# Designing an antibody against a cupin type-2 domain-containing protein

The target, a cupin type-2 domain-containing protein from leotiomyceta: MTSITEEQRYEPPMTQRRKLTLSSNRPRESVKLLYDHEITNAPGMSIVGLEVHYGPNGWTPPHTHSGATVVATVTRGRLLSGMNGNPPKVYGIGESFREFPGCHHTVSDNASDTEDCTFVAVIIIETEVLKKGYQILTVLDAGWE

The starting antibody Fv, numbered sequentially along its heavy (H:) and light (L:) chains: VH: QVQLVQSGAEVKKPGSSVKVSCKASGYTFTSYSIHWVRQAPGQGLEWIGYIDPYDGDTEYNQKFKDKATITADESTNTAYMELSSLRSEDTAVYYCARLNRSFDYWGQGTLVTVSS VL: DIQMTQSPSTLSASVGDRVTITCSASSSVYYIHWYQQKPGKAPKLLIYTTSNLQSGVPARFSGSGSGTEFTLTISSLQPDDFATYYCHQNLGTSVTFGQGTKVEVK

Backbone model:
Amino acid sequence: MTSITEEQRYEPPMTQRRKLTLSSNRPRESVKLLYDHEITNAPGMSIVGLEVHYGPNGWTPPHTHSGATVVATVTRGRLLSGMNGNPPKVYGIGESFREFPGCHHTVSDNASDTEDCTFVAVIIIETEVLKKGYQILTVLDAGWE
Amino acid sequence: QVQLVQSGAEVKKPGSSVKVSCKASGYTFTSYSIHWVRQAPGQGLEWIGYIDPYDGDTEYNQKFKDKATITADESTNTAYMELSSLRSEDTAVYYCARLNRSFDYWGQGTLVTVSS
Amino acid sequence: DIQMTQSPSTLSASVGDRVTITCSASSSVYYIHWYQQKPGKAPKLLIYTTSNLQSGVPARFSGSGSGTEFTLTISSLQPDDFATYYCHQNLGTSVTFGQGTKVEVK
């Protein structure tokens, strides 16, 4: 498994191909690692910052975060986001949402087909889980790549 | 294999209540909300509300806020919907469904008949 | 609350016909989903997120549209396709279905 440096964009790893693969013409996310720290006053836990960018009509397929807590804040544009199959909501600049451990991020879509959208995800996860590599921070549902 | 299995048909008198169950299997119950949808005879689909089994959060269609109460039991992977103060117009088939961007799996439906 | 209006309410067609069903929203929505329902059965997902074909659904089904106007198309109607079709959208506390379109034998 290839390690990810701070200078490299996070790209979701391609899963082993099965007989059927889901696809979409919509642009995928661009991810930048902002930081990765062990949390001094929460031993065994790490905090990871990701900047997620969508071009117009961009999206991430349904996914989970390997038991992490996630707090996301929109920094540009408008994001359509929904958890666990709950009806999604639109978040504008400065608005935030959270994902509890085990949440299924079922909708993560740029709300615009003409403007960019960016959000920062603050991810709190067990350090031992994080050691498996950054690909565990976004685990796509079966069939997506 | 994802499956939603609902309790059997009910015949009720006006003014009474009914509790319909929806037992889920084949997936992680707390990772998907369970929605309830009704269909009156010869009519279309009407959303009632949902529960997120992870934290018990619920939302209801305004029409049903004083009619329906949705709950879930993680230990049995079962969602429930209770309908109170039944009237004849509450006669319908009631479905539970799992949402993953869309309703990808549905229960078989439970007919609730309200008659004198 | 966002109202979804389907057109037509009933459609008579023959095997082999191209069938188009429309779904109009009272205000802009992001995505709609399409379901097929046969008498006595639960609805079955056909198309999700406007244009994505659900696994196991024949390629003759397709969806398109944006904003307030969406379509479901069956390119060559088959005997198994005589059924009622519903569109659906969800956003916040607004989860709504169209009233349905019955496709029946001509």
């Amino acid at each position: 498994m290839t390690s990810i440096t701070e200078e490299q964009r996070y790209e979701p790893p391609m899963t082993q191909r099965r007989k059927l693969t889901l696809s979409s013409n919509r642009p995928r996310e661009s991810v930048k690692l902002l930081y990765d720290h062990e949390i001094t006053n929460a031993p065994g836990m790490s905090i990871v910052g990701l900047e997620v960018h969508y071009g117009p009509n961009g999206w991430t397929p349904p996914h989970t975060h390997s038991g992490a807590t996630v707090v996301a804040t929109v920094t540009r544009g408008r994001l359509l986001s929904g958890m666990n199959g709950n009806p999604p909501k639109v978040y504008g600049i400065g608005e935030s949402f959270r994902e509890f451990p085990g949440c299924h991020h079922t909708v993560s879509d740029n709300a615009s087909d003409t403007e960019d959208c960016t959000f920062v995800a603050v991810i709190i996860i067990e350090t031992e889980v994080l050691k498996k590599g950054y690909q565990i921070l976004t685990v796509l549902d079966a069939g997506w790549e | 294999q994802v499956q939603l299995v609902q309790s059997g048909a009910e015949v009720k008198k006006p003014g009474s209540s009914v509790k319909v169950s929806c037992k889920a299997s084949g997936y992680t119950f707390t990772s998907y909300s369970i929605h309830w949808v009704r269909q009156a005879p010869g009519q279309g689909l009407e959303w009632i509300g949902y529960i997120d089994p992870y934290d018990g959060d619920t939302e209801y269609n305004q029409k049903f806020k004083d009619k329906a109460t949705i709950t879930a039991d993680e230990s049995t992977n079962t969602a429930y919907m209770e309908l109170s103060s039944l009237r004849s117009e509450d006669t319908a088939v009631y479905y539970c469904a799992r949402l993953n961007r869309s309703f990808d799996y549905w229960g078989q439906g439970t007919l609730v008949t309200v008659s004198s | 609350d966002i109202q979804m209006t389907q057109s037509p309410s009933t459609l008579s067609a023959s095997v082999g016909d191209r069938v188009t069903i429309t779904c109009s929203a009272s205000s802009s929505v992001y995505y709609i989903h399409w379901y097929q329902q046969k008498p006595g059965k639960a609805p079955k997902l056909l198309i999700y997120t406007t244009s994505n074909l659900q696994s196991g659904v024949p390629a003759r089904f397709s969806g398109s549209g944006s904003g307030t106007e969406f379509t479901l198309t069956i390119s060559s109607l088959q005997p198994d396709d005589f059924a009622t079709y519903y569109c659906h959208q969800n956003l916040g506390t607004s989860v709504t279905f169209g009233q349905g379109t019955k496709v029946e034998v001509k």

All structures and binding effects described here come from computational prediction, not from experiments at the bench.

## CDR-H3, CDR-L3 and their neighbors

What does H:R101V do to the starting design, our first incumbent? This CDR-H3 arginine forms a salt bridge with D109 of the target (whose residues carry no prefix) and hydrogen-bonds to the T106 backbone. It also lies against W59, P62 and V107, close to the like-charged R26.

Result: The mutant underperforms badly in silico, with no reliable binding position. Valine has neither the reach nor the charge of arginine, which suggests that those interactions outweigh any repulsion from R26.

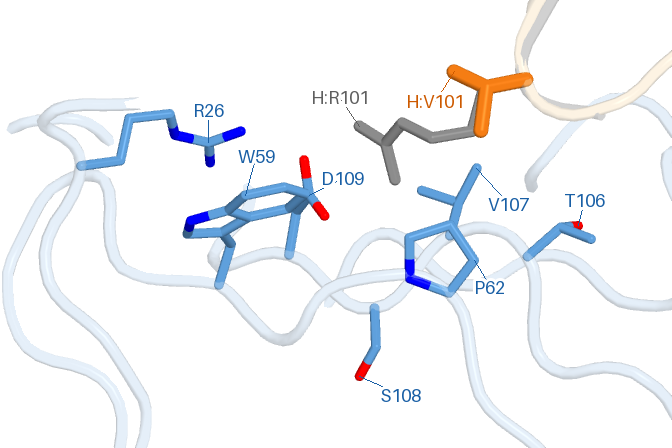
H:R101V near target residues R26, W59, P62, T106 and D109, with the old side chain in gray, the new one in orange and the target in blue. Here and below, any dashes link polar atoms that lie close in one sampled model; the text follows the consensus of the predictions, so the two can differ.

What happens when L:G92W and L:V95L are made together in CDR-L3? The glycine shares a backbone-to-backbone hydrogen bond with P88, and the valine rests on P87.

Result: This is a large predicted loss, and the way the chains meet becomes uncertain. Both substitutions add bulk beside the target's prolines, so crowding is plausible, though either could be responsible.

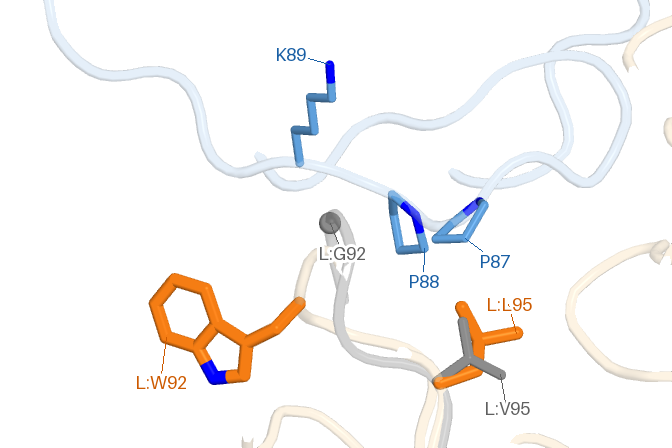
L:G92W and L:V95L laid onto the incumbent's pose, beside P87, P88 and K89.

How does the pair H:S33Q and L:N90L fare? The CDR-H1 serine hydrogen-bonds to the backbone of N84 and G85, and its own backbone also bonds to that of N84. The CDR-L3 asparagine only grazes P87 and P88.

Result: The mutant comes out far behind in the prediction and lacks a dependable arrangement on the target. Glutamine may be too long for the serine's close-range bonds, but its effect cannot be separated from the leucine's.

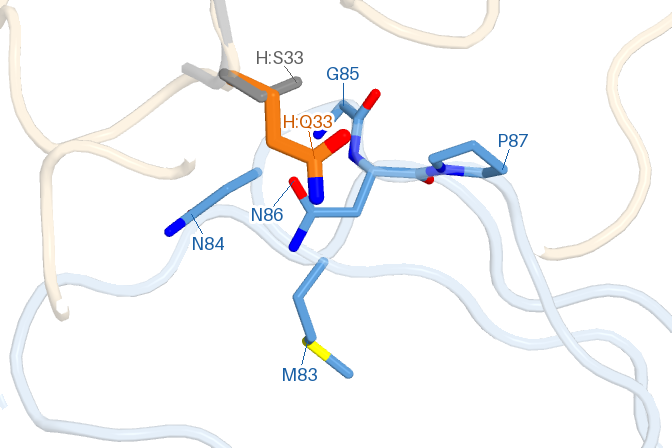
H:S33Q laid onto the incumbent's pose, with the target stretch from M83 to P87.

What about H:L99I with H:R101K, two conservative substitutions in CDR-H3? The leucine touches G85, while the arginine engages D109, T106, W59, P62 and V107.

Result: The mutant is predicted to bind much more weakly, and its placement is unresolved. Lysine keeps the charge but lacks arginine's flat guanidinium group, which can donate hydrogen bonds in several directions. That fits the valine result, although the branched isoleucine could also contribute.

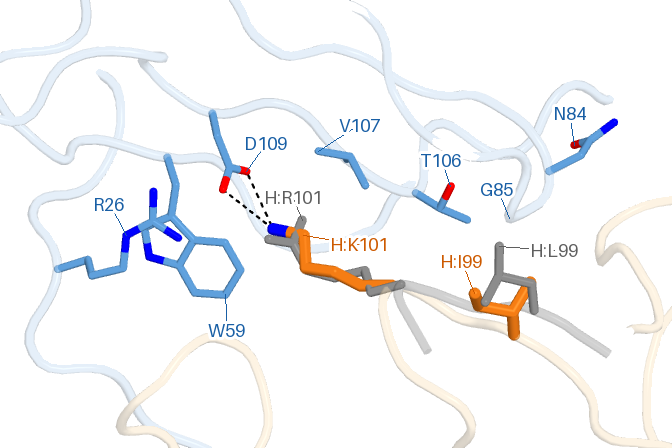
H:L99I and H:R101K with target residues including W59, G85, T106 and D109.

## The heavy chain around N84 and N86

Does H:Y50F make a difference? This CDR-H2 tyrosine lies against N86 and P87, and the substitution removes only its hydroxyl.

Result: Predicted binding is essentially unchanged, and the incumbent stays. Phenylalanine touches the same residues, so the ring appears to do the work.

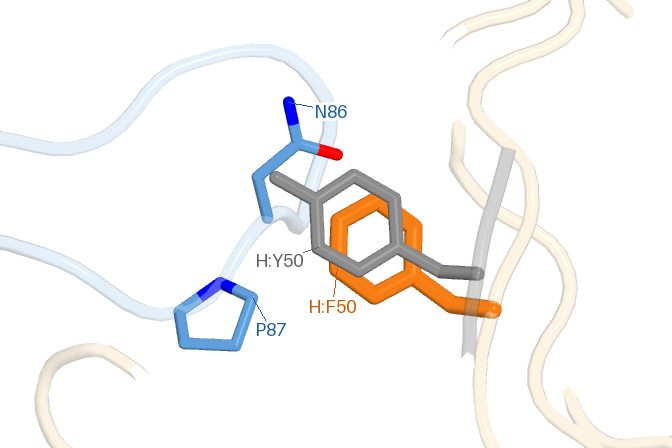
H:Y50F beside N86 and P87.

What follows from combining H:Y32R and H:D52S? The CDR-H1 tyrosine leans on the target's histidine H104. The CDR-H2 aspartate sits against N84 and hydrogen-bonds to both N84 and N86.

Result: The pair is predicted to destabilize the complex severely, leaving no trustworthy docked structure. Serine probably cannot replace a carboxylate between the asparagines, and arginine gives up an aromatic ring. Either change might account for the loss.

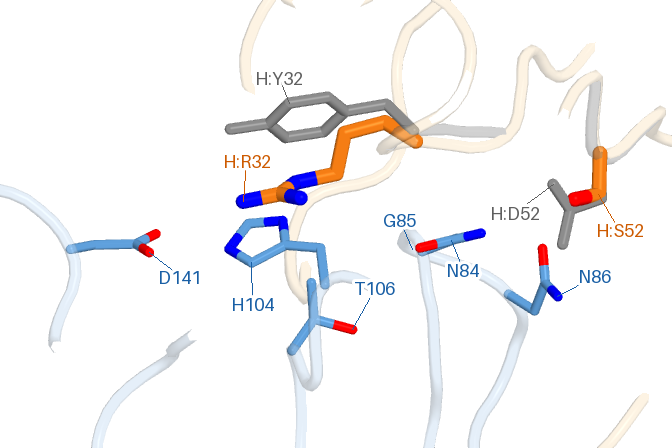
H:Y32R and H:D52S laid onto the incumbent's pose, near N84, N86 and H104.

## CDR-L3, CDR-H1 and CDR-L1

What does L:G92S do on its own? With no side chain, the glycine meets the target through its backbone bond to P88.

Result: The mutant outperforms the incumbent in silico and replaces it. Serine keeps the backbone bond and adds contact with P87 and K89, while H:Y54 loses its packing against P101. A small side chain seems to fill space that glycine leaves empty, where tryptophan may have been too much.

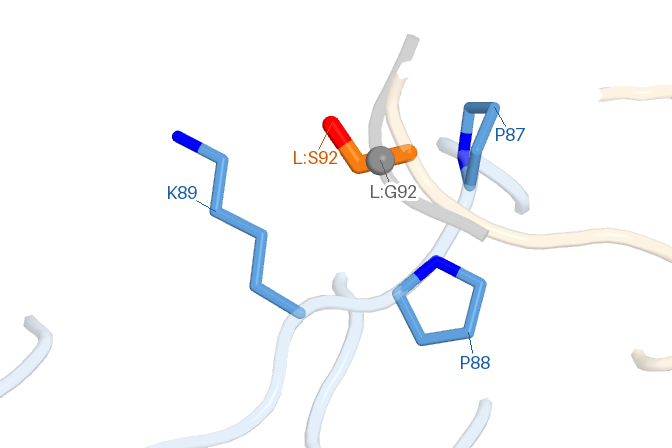
L:G92S alongside P87, P88 and K89.

How does H:S31R affect CDR-H1? The serine hydrogen-bonds to the G102 backbone, and its own backbone bonds to H104.

Result: A large predicted loss follows, with no well-defined binding mode. A short hydroxyl side chain suits such a close approach to the target's backbone, and there may be no room for arginine.

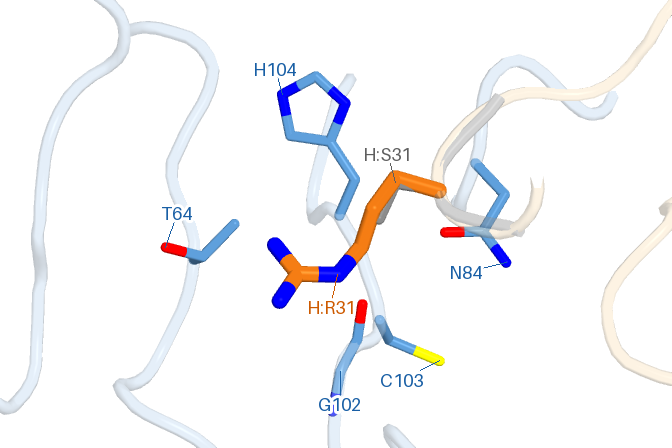
H:S31R laid onto the incumbent's pose, near G102, C103 and H104.

What changes with L:Y30K? This CDR-L1 tyrosine covers a nonpolar patch made of L80, V90 and A111.

Result: The mutant comes out level in the prediction and is not kept. Lysine still touches L80, forms a salt bridge with D113, and hydrogen-bonds to N57 and the N110 backbone. However, it leaves V90 and A111 and approaches the positive R26. Contacts from H:N100 to P62, L:Y48 to W144 and L:N90 to P87 also disappear, so gains and losses seem to cancel.

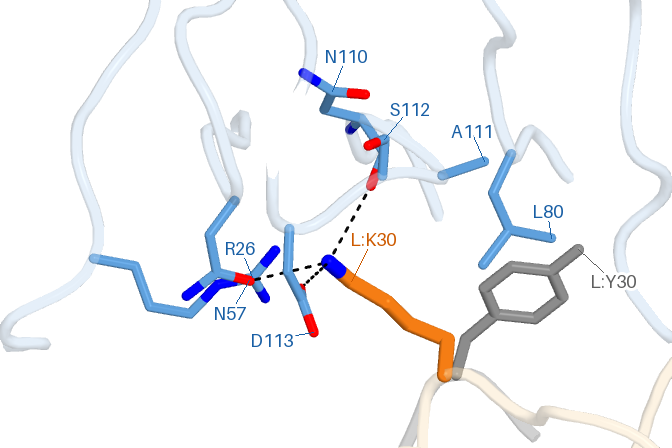
L:Y30K among R26, N57, L80, N110 and D113.

## CDR-H3 and the light chain beside it

What if H:L99G and H:N100L shift the leucine one place along CDR-H3? In the incumbent, H:L99 touches G85 and H:N100 touches P62.

Result: The mutant is predicted to bind much more tightly and becomes the incumbent. H:L100 contacts T106 as well as P62, H:G99 only brushes N84 and G85, and L:S92 gains another hydrogen bond to the P88 backbone. Leucine plausibly suits the proline ring and threonine methyl better than asparagine does, and glycine may let the loop settle. Neither substitution is tested alone, so the credit belongs to the pair.

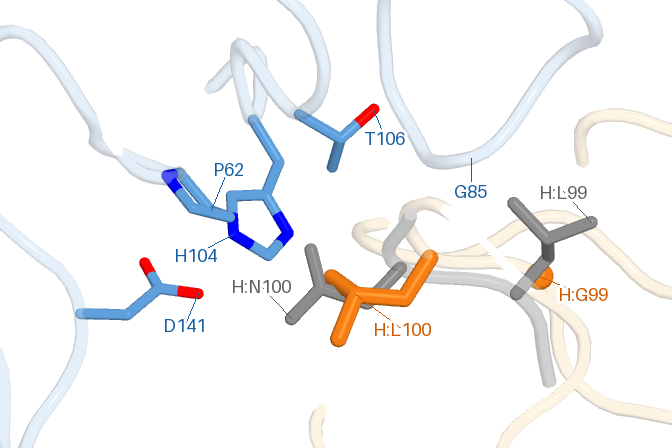
H:L99G and H:N100L with P62, G85, H104 and T106.

What comes of L:N52E in CDR-L2? The asparagine hydrogen-bonds to the S23 backbone.

Result: There is no clear predicted change, so the asparagine stays. Glutamate touches and hydrogen-bonds to S24 instead, L:T49 picks up contact with R26, and L:S92 loses its added bond to P88. This looks like an even trade of polar contacts.

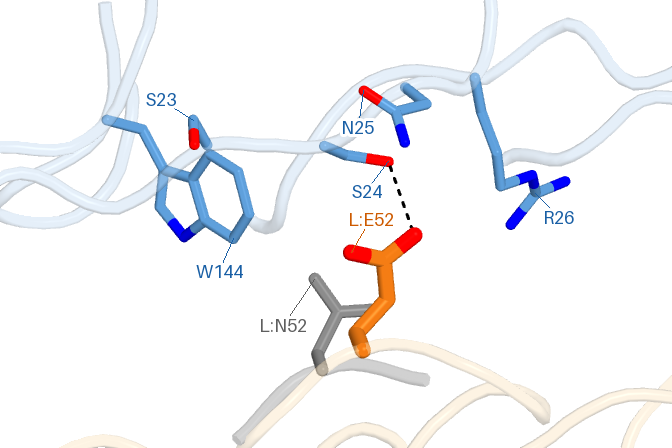
L:N52E near S23, S24, N25 and R26.

How does L:N90F fare in CDR-L3? In the current incumbent, the asparagine rests against P87.

Result: The substitution is predicted to stabilize the complex and is carried forward. Phenylalanine lies along G85, N86, P87 and P88, and L:T49 gains contact with R26. Aromatic rings stack well on prolines and flat peptide bonds, which probably explains the gain. The earlier leucine here came with H:S33Q, so it says little about this position alone.

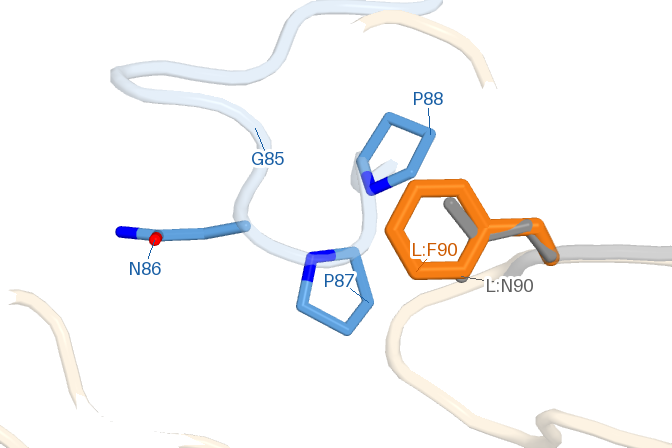
L:N90F against G85, N86, P87 and P88.

## CDR-L3 and CDR-H1

Does L:T93D matter? This CDR-L3 threonine has no lasting contact with the target.

Result: The mutant ties with the incumbent in silico and is set aside. Aspartate finds no steady partner either, consistent with a position outside the interface.

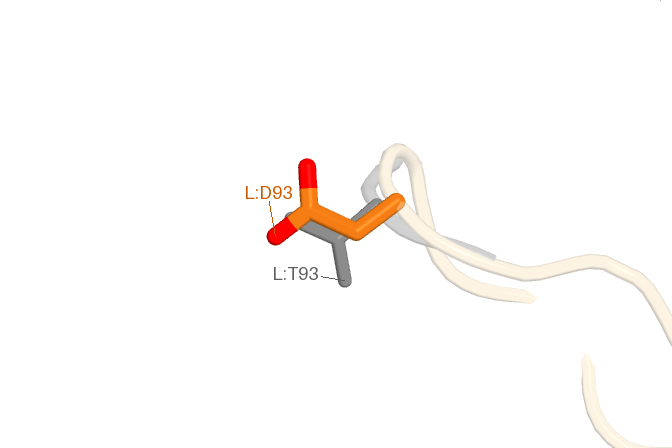
L:T93D, with no target residue near enough to draw.

What about an aspartate two positions earlier, L:L91D? The leucine makes only glancing contact with L80, P87 and P88.

Result: This mutant falls far behind in the prediction. Aspartate just skims P88, while L:F90 loses contact with G85 and L:S92 with P87. The leucine's own target contacts are too slight to explain this. It may support the shape of CDR-L3, which a charged residue could disturb.

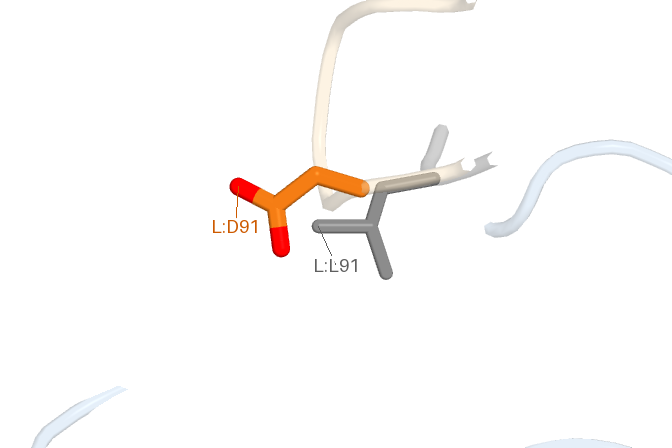
L:L91D, with the incumbent laid onto the new pose and no target residue near enough to draw.

What happens with H:Y32L and H:S33G together? The tyrosine contacts H104, and the serine hydrogen-bonds to the backbone of N84 and G85.

Result: The pair underperforms by a wide margin in silico and is dropped. Leucine still reaches H104 and glycine keeps the backbone-to-backbone bond with N84, but the serine's side-chain bonds vanish and L:F90 loses G85. New contacts from H:R101 to V107 and L:Y31 to D109 apparently do not compensate. The missing hydroxyl is a likely cause, though the missing aromatic ring may matter too.

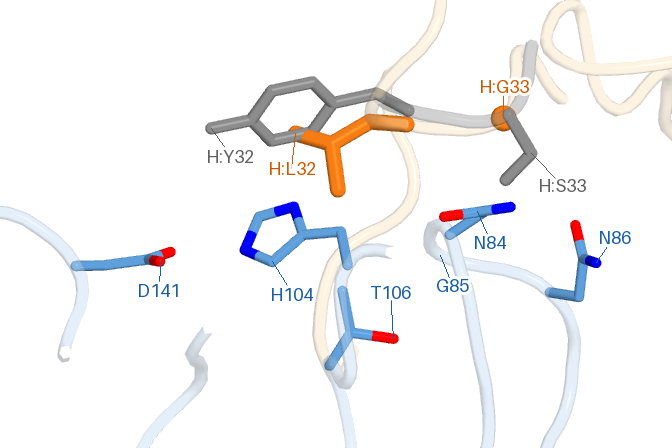
H:Y32L and H:S33G near N84, G85, N86 and H104.

## What this target wants from a binder

The best design overall carries H:L99G, H:N100L, L:N90F and L:G92S. It is predicted to bind much more tightly than the starting antibody, through a confidently modelled interface.

Its sequence: VH: QVQLVQSGAEVKKPGSSVKVSCKASGYTFTSYSIHWVRQAPGQGLEWIGYIDPYDGDTEYNQKFKDKATITADESTNTAYMELSSLRSEDTAVYYCARGLRSFDYWGQGTLVTVSS VL: DIQMTQSPSTLSASVGDRVTITCSASSSVYYIHWYQQKPGKAPKLLIYTTSNLQSGVPARFSGSGSGTEFTLTISSLQPDDFATYYCHQFLSTSVTFGQGTKVEVK

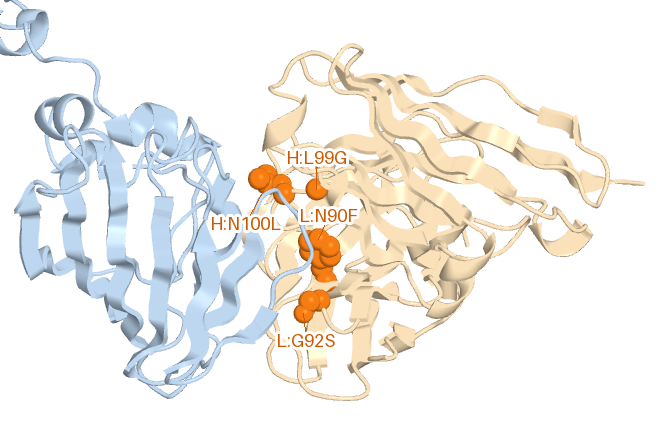
The whole final complex, with the target in pale blue, the binder in pale orange and the side chains that differ from the start as orange spheres.

The predictions favor a binder that closely surrounds the target's N84–P88 loop. Its polar groups are met by serine at H:33, histidine at H:35 and aspartate at H:52, although the histidine is never varied and the other two change only in pairs. Its prolines suit an aromatic ring at H:50, phenylalanine at L:90, a small serine at L:92 and the original valine at L:95.

In CDR-H3, the predictions favor glycine at H:99 together with leucine at H:100 against P62 and T106, followed by arginine at H:101 reaching D109. In CDR-H1, they favor keeping serine at H:31 and tyrosine at H:32 beside H104.

The changes to avoid, judging by the predictions, are removing the H:101 arginine, putting a long side chain at H:31, placing aspartate at L:91, and enlarging L:92 to tryptophan together with L:95 to leucine. L:30, L:52 and L:93 each tolerate the charged residue tried there, but with no predicted gain.